# Antibody Fv variants against an ArsR-type helix-turn-helix protein

The target is an HTH arsR-type domain-containing protein from Streptomycetaceae: MIEEQPSEPVCSPDSCRPVMTPEKALDLAGMFKALADPVRLRIASIVACCPAGEICMGDIAAEFNVSGPTVSHHLRKLREAGLLVSERRATEVYYRLTPERLGAAFGELTLLGIAKGDGRS

The starting design is an antibody Fv: VH: QVQLQQSGPRLVRPSQTLSLTCAISGDSVTSLSANWSWIRQSPSRGLEWLGRTLYVVLWWNDYAVSVKSRITVNPDTSRNQFTLQLNSVTPEDTALYYCARVHVLMSARGSEYFDYWGQGTLVTVSS VL: QSALTQPASVSGSPGQSITISCTGTSSDVRDENSVNWYQQHPDKAPKVLLYEASKRASGVSSRFSGSKSGNTASLTISGLQAEDQADYHCSSTGKMKTLVFGGGTKLTVL

This is the structural model for those sequences.
């Protein structure tokens, strides 16, 4: 019995050229999961708006009127996703955003054409 | 391909402002996958990163502690370039100045390296 | 003056292997496995050889290899060739994304 050859893929090389690698997909998904939380989005905005470019945990907690352990939990999730970096200074831990990481992530989506807005006509 | 072309004066007197321009072709100063740096090199200090600018929703700047009080890096989107201003220079600011593009890698650790460099500008600070 | 320490110079004969070290504090090298290596020929800008301590940039010969142990990163060049004569720089990204370079190493090929 002669089996038919598999048909050609429906996705041509020209139309599917920039296939995201499993490594990039895993990293990007982790970053978006960390941001998929209202408290963490607000924390990121507070850090981004700080004129010094960095802010300590106590000042972040003051903006939320919540306990330090609650804010610390959310900061850890953001840091583990690579969206924040931190440094301990004396009795406080200071945090800074990593905007270059978000920029690279958006750049990957733009290269795939899925994040680009369509122009008129 | 990406090309960085530097311009600016090579002699600056003490206490004045050093100003250099880096023009970009083959990429955009607002590229989401890159950021833009100034680096200098001298026999006594070797390579020294000075600062950067990048665009992600807003413009971001970071500067080395050693020059933070005197440095500004300004993007210019209309000319697709970025500039270095270093105020109150002394002879110790004499160096070969480079602009460079930083390639940003998608990884959990956020690796970066300089993949394109300008031709370099030797700036002498003397009376 | 540099936060990363490299030997000032190294030398080797064609065909030999040499190793250049780059030693920092635990926060510069051990905590951040983001050490890069650059090659710089006279009167030219540096060119990236390795990133993430051991990964080769595109187009870089497999004769260049890297490793990290504790606070020390190492660049190894096997099968030395005359064109390997250059300055070699390590760099590392610090905790708050500040970048530092080593003092540089001049390699002489005898």
């Amino acid at each position: 019995m002669i089996e038919e050859q598999p048909s050609e893929p429906v996705c041509s090389p020209d139309s599917c050229r920039p296939v995201m690698t499993p490594e990039k997909a895993l990293d990007l998904a982790g970053m978006f999961k960390a941001l998929a939380d209202p408290v963490r989005l607000r924390i990121a905005s507070i850090v981004a708006c700080c004129p010094a470019g960095e802010i300590c945990m106590g000042d972040i907690a003051a903006e939320f009127n919540v306990s330090g352990p609650t804010v610390s939990h959310h900061l850890r999730k953001l840091r583990e996703a690579g969206l924040l970096v931190s440094e301990r200074r004396a009795t406080e831990v200071y945090y800074r955003l990593t905007p270059e990481r978000l920029g690279a992530a958006f750049g990957e989506l733009t290269l795939l054409g899925i994040a680009k807005g369509d122009g008129r006509s | 391909q990406v090309q960085l072309q530097q311009s600016g004066p090579r002699l600056v007197r003490p206490s004045q402002t050093l100003s250099l321009t880096c023009a970009i072709s083959g990429d955009s100063v607002t590229s989401l996958s890159a950021n833009w740096s100034w680096i200098r090199q001298s026999p006594s200090r070797g390579l020294e990163w000075l600062g950067r600018t990048l665009y992600v929703v807003l413009w971001w700047n970071d500067y080395a502690v050693s020059v933070k009080s005197r440095i500004t890096v300004n993007p210019d989107t209309s000319r697709n370039q970025f500039t270095l201003q270093l105020n109150s220079v002394t002879p110790e600011d004499t160096a070969l100045y480079y602009c460079a593009r930083v390639h940003v890698l998608m990884s959990a650790r956020g690796s970066e390296y300089f993949d394109y460099w300008g031709q370099g500008t030797l700036v002498t600070v003397s009376s | 003056q540099s936060a990363l320490t490299q030997p000032a110079s190294v030398s080797g004969s064609p065909g030999q292997s040499i190793t250049i070290s780059c030693t920092g504090t635990s926060s510069d090298v051990r905590d951040e496995n983001s050490v890069n290596w650059y090659q710089q020929h006279p009167d030219k800008a540096p060119k990236v050889l390795l990133y993430e301590a051991s990964k080769r940039a595109s187009g870089v010969s497999s004769r260049f290899s890297g490793s990290k142990s504790g606070n020390t990163a190492s660049l190894t060049i096997s099968g030395l060739q005359a064109e390997d004569q250059a300055d070699y720089h390590c760099s590392s990204t610090g905790k708050m994304k500040t970048l530092v370079f080593g003092g540089g190493t001049k390699l002489t090929v005898l």

Numbering runs sequentially along each chain, without an antibody scheme. Binder residues are marked heavy or light, and all others belong to the target.

The site includes helical surfaces around Asp27 and Pro99 to Glu108, plus strands bearing Val85 to Glu87 and Arg96. Heavy CDR-H1 lies against Gly103 and Phe106, CDR-H2 covers Pro99, and CDR-H3 reaches Leu28 and Glu100, while light CDR-L3 rests on the strands.

All structures and changes in binding described here are computed, not measured. Each design is made from, and compared with, the best so far, called the working design.

## 1. Heavy R52Y, heavy W60M and light K97Q

This combination underperforms the start in silico and is dropped. Beforehand, heavy Arg52 and light Lys97 form salt bridges with Glu100, and heavy Trp60 lies against Ala48, Leu97 and Pro99. The variant cannot be placed reliably, so its contacts are unknown, and no single mutation can be blamed.

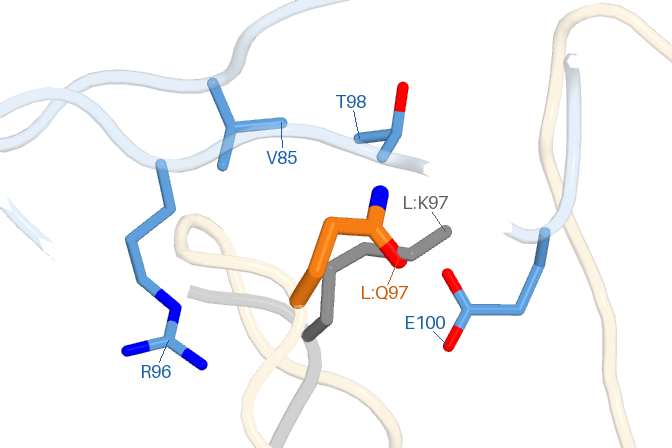
Light K97Q near Val85, Arg96, Thr98 and Glu100, with the old side chain gray, the new one orange and target residues blue. These views use one predicted model apiece and draw its polar contacts as dashes; the discussion ignores those that don't recur across predictions.

## 2. Heavy M106V, heavy A108Y and light M96R

These mutations are predicted to impair binding, so the start stays. Heavy Met106 originally contacts Leu28, Ala104 and Ala105, light Met96 lies across the strands, and heavy Ala108 only grazes the target. The new binding geometry is uncertain, leaving the loss unexplained by contacts.

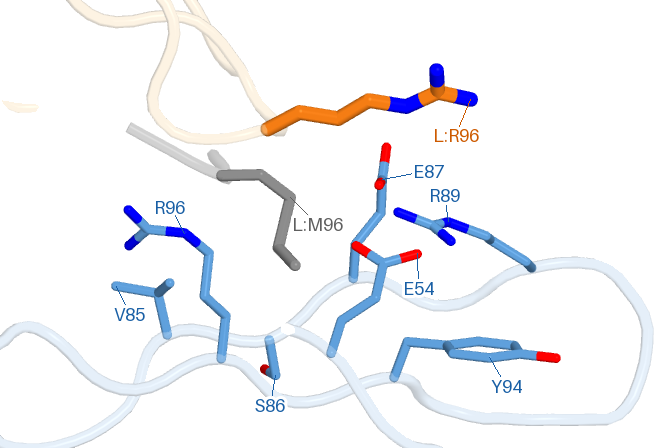
Light M96R, overlaid on the earlier design's pose, near Glu54, Val85, Glu87 and Arg96.

## 3. Heavy S33V and heavy W60L

The pair is computed to be unfavorable and is set aside. Heavy Ser33 only brushes Gly103 and Ala104, whereas heavy Trp60 covers a nonpolar patch. Leucine may cover it less well than the broad indole ring, but with two mutations and no dependable model of the complex, that inference is tentative.

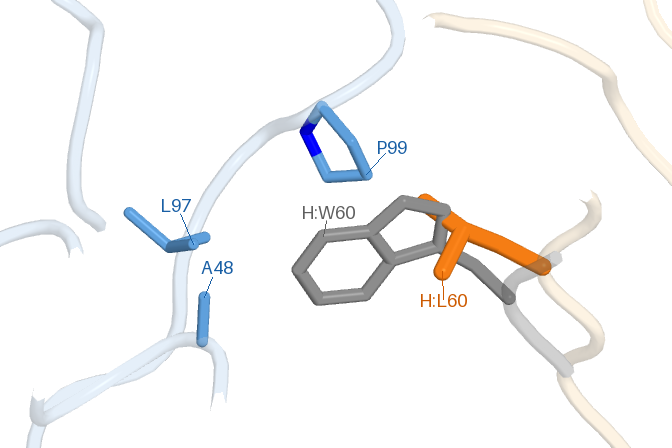
Heavy W60L beside Ala48, Leu97 and Pro99.

## 4. Heavy L32I

This single mutation is inferior by the score and is not kept. Heavy Leu32 sits against Gly103, Phe106 and Gly107, with a hydrogen bond between its backbone and that of Ala104. Glycines let a neighbor approach a helix closely, and isoleucine, which branches nearer the backbone, may fit poorly there. The variant's placement is too uncertain to confirm this.

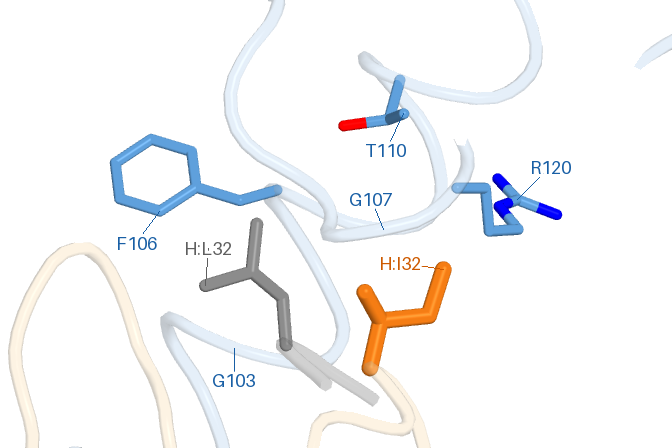
Heavy L32I beside Gly103, Phe106 and Gly107.

## 5. Light K97N

The mutation is predicted to improve binding, and this becomes the working design. Light Lys97 contacts Val85 and Thr98 and pairs with Glu100, whereas the asparagine hydrogen-bonds to the backbone of Leu97. A short amide plausibly suits this strand better than a long, flexible cation.

Other shifts may contribute. Heavy Asn61 gains a backbone hydrogen bond to Arg96, and heavy Arg52 is no longer close to that like charge. Heavy Lys68 gains a salt bridge with Glu54, though it also approaches Arg89.

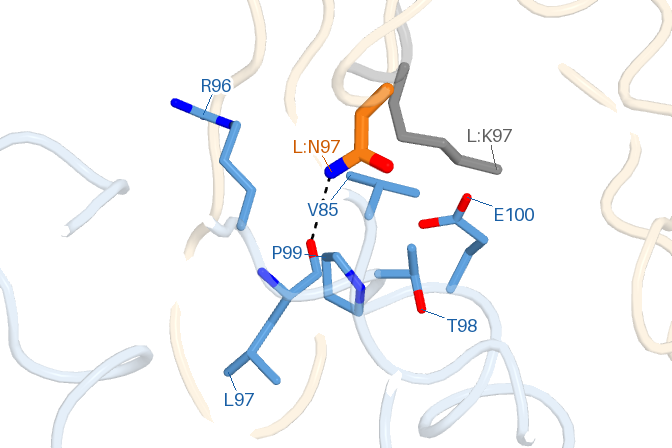
Light K97N with Val85, Leu97, Thr98 and Glu100.

## 6. Heavy S28V and heavy A108S

Predicted binding is essentially unchanged, and neither mutation is retained. Heavy position 28 has no persistent target contact with either side chain. Heavy Ala108 makes a backbone hydrogen bond to Asp27 in the working design, while serine only skims Asp27 and Arg101, suggesting that this bond contributes little.

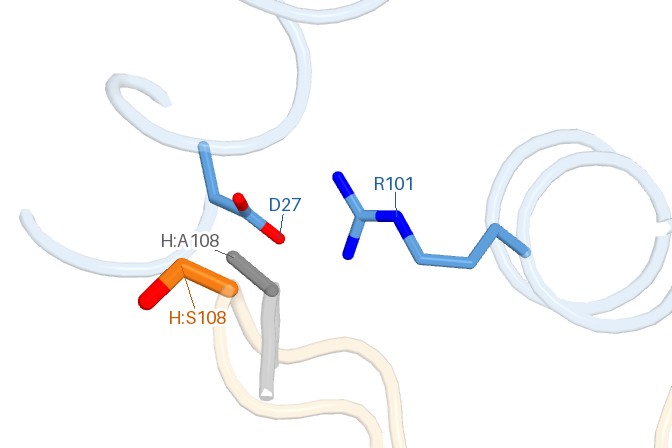
Heavy A108S near Asp27 and Arg101.

## 7. Light M96F

Phenylalanine is predicted to destabilize the complex, so methionine stays. The ring keeps the contacts with Val85 to Glu87 and Tyr94 to Arg96, and adds Glu54. However, heavy Trp60 loses contact with Leu97, and heavy Lys68 no longer pairs with Glu54 or sits near Arg89. A rigid ring may shift the interface where flexible methionine adapts to it.

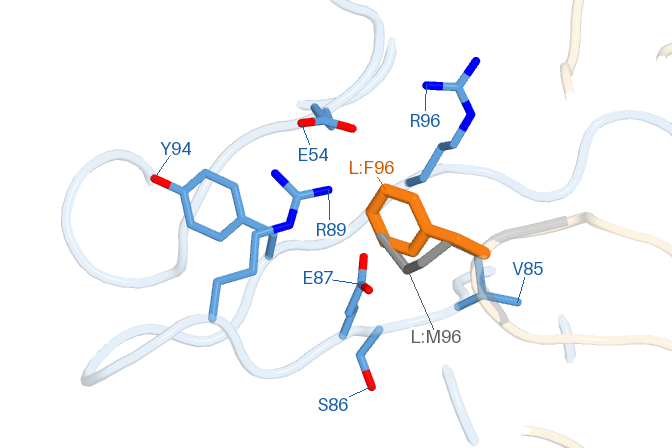
Light M96F among Glu54, Val85, Glu87, Tyr94 and Arg96.

## 8. Heavy M106Y, heavy S107K and light M96W

This design is far inferior by the score and is discarded. In the working design, heavy Met106 nestles among Leu28, Met31, Ala104 and Ala105, heavy Ser107 has a backbone hydrogen bond to Arg101, and light Met96 covers the strands. Large rings could crowd both methionine sites, and lysine could repel Arg101. Without a trustworthy structure, these remain conjectures.

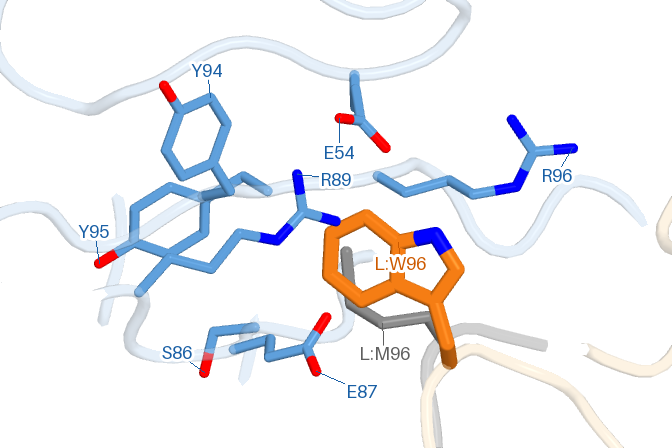
Light M96W near Glu54, Glu87, Tyr94 and Arg96.

## 9. Heavy V56I

The mutation is computed to be strongly unfavorable, and valine is kept. Heavy Val56 fits against Pro99, Leu102 and Gly103. Isoleucine adds only a methylene group, so the large penalty suggests a site with no spare room, although the variant's own contacts cannot be established.

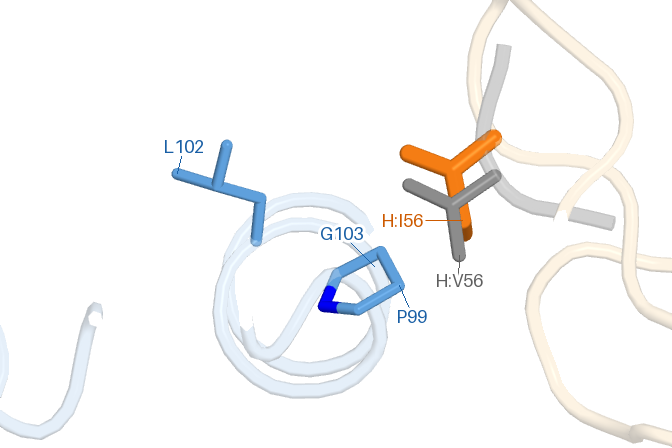
Heavy V56I with Pro99, Leu102 and Gly103.

## 10. Heavy R52W and heavy E112R

Together these underperform in silico and are not adopted. Heavy Glu112 sits near the like-charged Glu100, and arginine turns that encounter into a salt bridge. Meanwhile, heavy Trp52 hardly reaches Glu100, giving up the bridge made by heavy Arg52. The links from heavy Asn61 to Arg96 and from heavy Lys68 to Glu54 also disappear. These losses may outweigh the new charge pair.

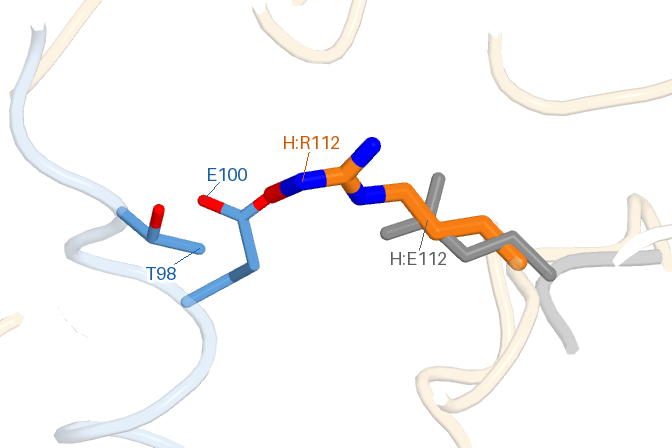
Heavy E112R beside Thr98 and Glu100.

## 11. Heavy S28Y and heavy M106V

The pair is computed to be about neutral, and the working design stands. Heavy Tyr28, like the serine, finds no lasting partner. Heavy Val106 keeps Leu28 and Ala104 and adds Lys24, but loses Met31, Ala105 and Glu108. Heavy Lys68 also loses its salt bridge. Heavy Leu32 regains contact with Gly107 and its backbone bond to Ala104, which may compensate.

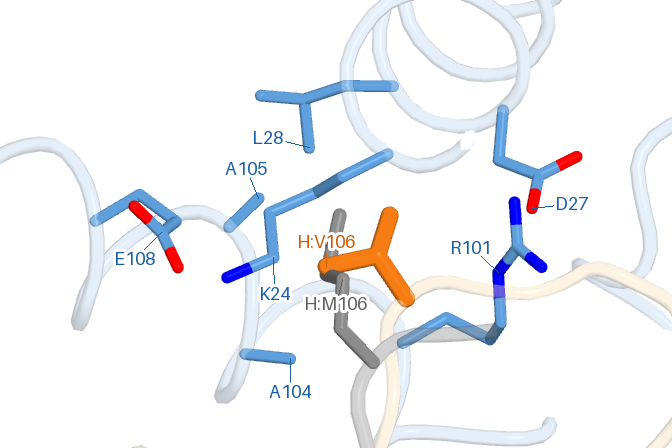
Heavy M106V among Lys24, Leu28, Ala104 and Ala105.

## 12. Heavy V57F and heavy E112K

These mutations are predicted to stabilize the complex, and both enter the working design. Heavy Val57 makes no consistent contact, but phenylalanine reaches Phe106. Heavy Lys112 replaces the like-charge encounter at Glu100 with a salt bridge, this time with heavy Arg52 still present. Light Asn97 also gains a hydrogen bond to Thr98. Aromatic packing and charge matching could both help, and their shares cannot be separated.

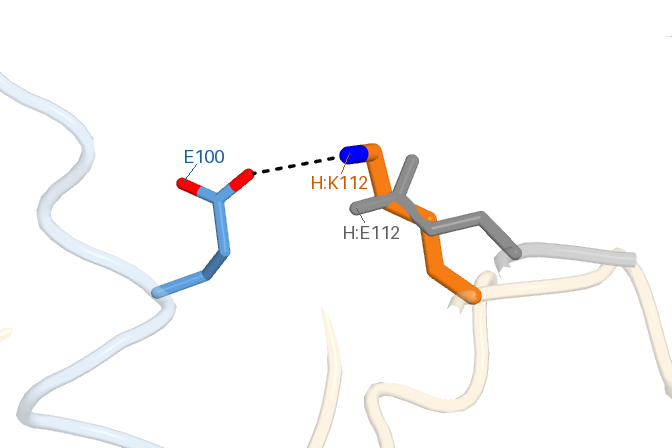
Heavy E112K beside Glu100.

## 13. Heavy L58R, heavy S107N and heavy A108W

This variant outperforms the working design in silico and replaces it. Heavy Leu58 has no regular partner, whereas arginine hydrogen-bonds to the backbone of Ala48. Heavy position 107 only grazes Asp27 and Arg101 before and after, and heavy Trp108 preserves alanine's backbone bond to Asp27. The Ala48 bond is the clearest new contact, but no variant isolates its effect.

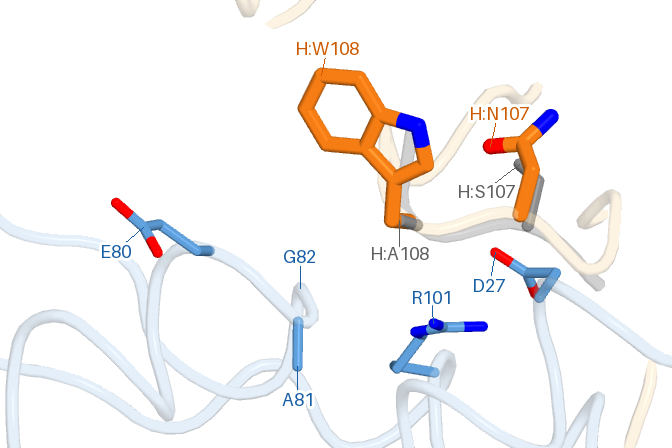
Heavy A108W and heavy S107N near Asp27, Glu80, Ala81, Gly82 and Arg101.

## 14. Heavy T30N

The mutation is roughly equivalent by the score and is not carried forward. Heavy Thr30 just brushes Arg120, and asparagine contacts it more fully. Nearby heavy Leu32, however, loses Phe106 and Gly107, so the gain and loss may cancel.

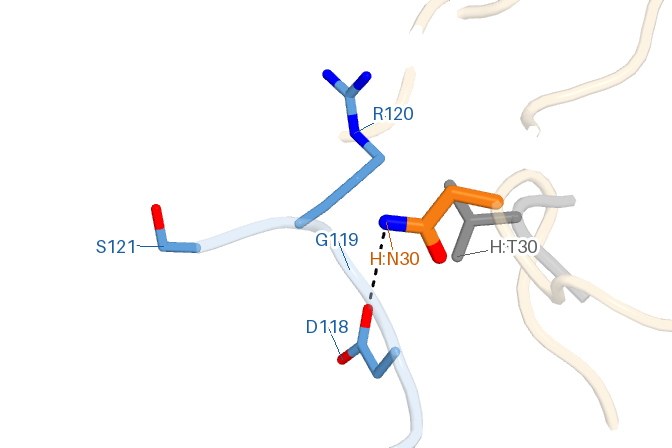
Heavy T30N near Asp118, Gly119, Arg120 and Ser121.

## What this target wants from a binder

The best overall is design 13: VH: QVQLQQSGPRLVRPSQTLSLTCAISGDSVTSLSANWSWIRQSPSRGLEWLGRTLYVFRWWNDYAVSVKSRITVNPDTSRNQFTLQLNSVTPEDTALYYCARVHVLMNWRGSKYFDYWGQGTLVTVSS VL: QSALTQPASVSGSPGQSITISCTGTSSDVRDENSVNWYQQHPDKAPKVLLYEASKRASGVSSRFSGSKSGNTASLTISGLQAEDQADYHCSSTGKMNTLVFGGGTKLTVL

It carries light K97N and heavy V57F, L58R, S107N, A108W and E112K. It is far superior to the start by the score, and its interface is predicted with confidence.

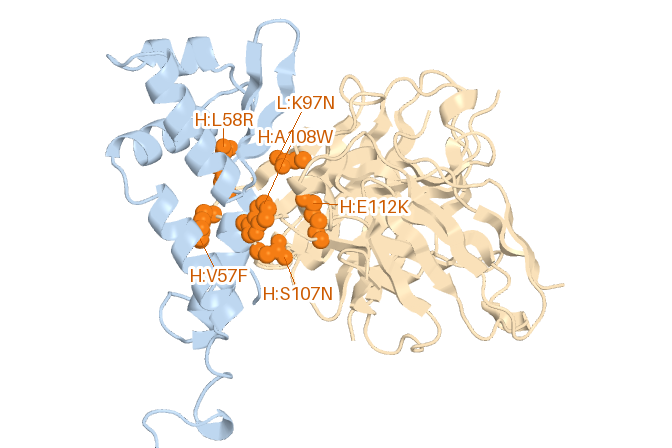
The final complex, with the target pale blue, the binder pale orange and side chains that differ from the start as orange spheres.

On the helix from Pro99 to Gly107, the predictions favor closely fitted nonpolar side chains. The evidence is clearest for heavy Leu32 and especially heavy Val56, where even isoleucine is unfavorable. Heavy Leu54 and Trp60 cover Pro99, and heavy Phe57 meets Phe106, though none is tested alone. Heavy position 106 appears to accept methionine or valine against Leu28 and Ala104.

Around Glu100, they favor positive charge from heavy Arg52 and heavy Lys112 together. On the strands, they favor flexible light Met96 and a short amide at light position 97, with heavy Asp62 pairing with Arg96. A hydrogen-bond donor reaching the Ala48 backbone, as heavy Arg58 does, may also help.

The predictions argue against isoleucine at heavy positions 32 and 56 and against aromatic bulk at light position 96. Replacing heavy Arg52 or heavy Trp60 also looks unfavorable, although that evidence comes only from combined mutations.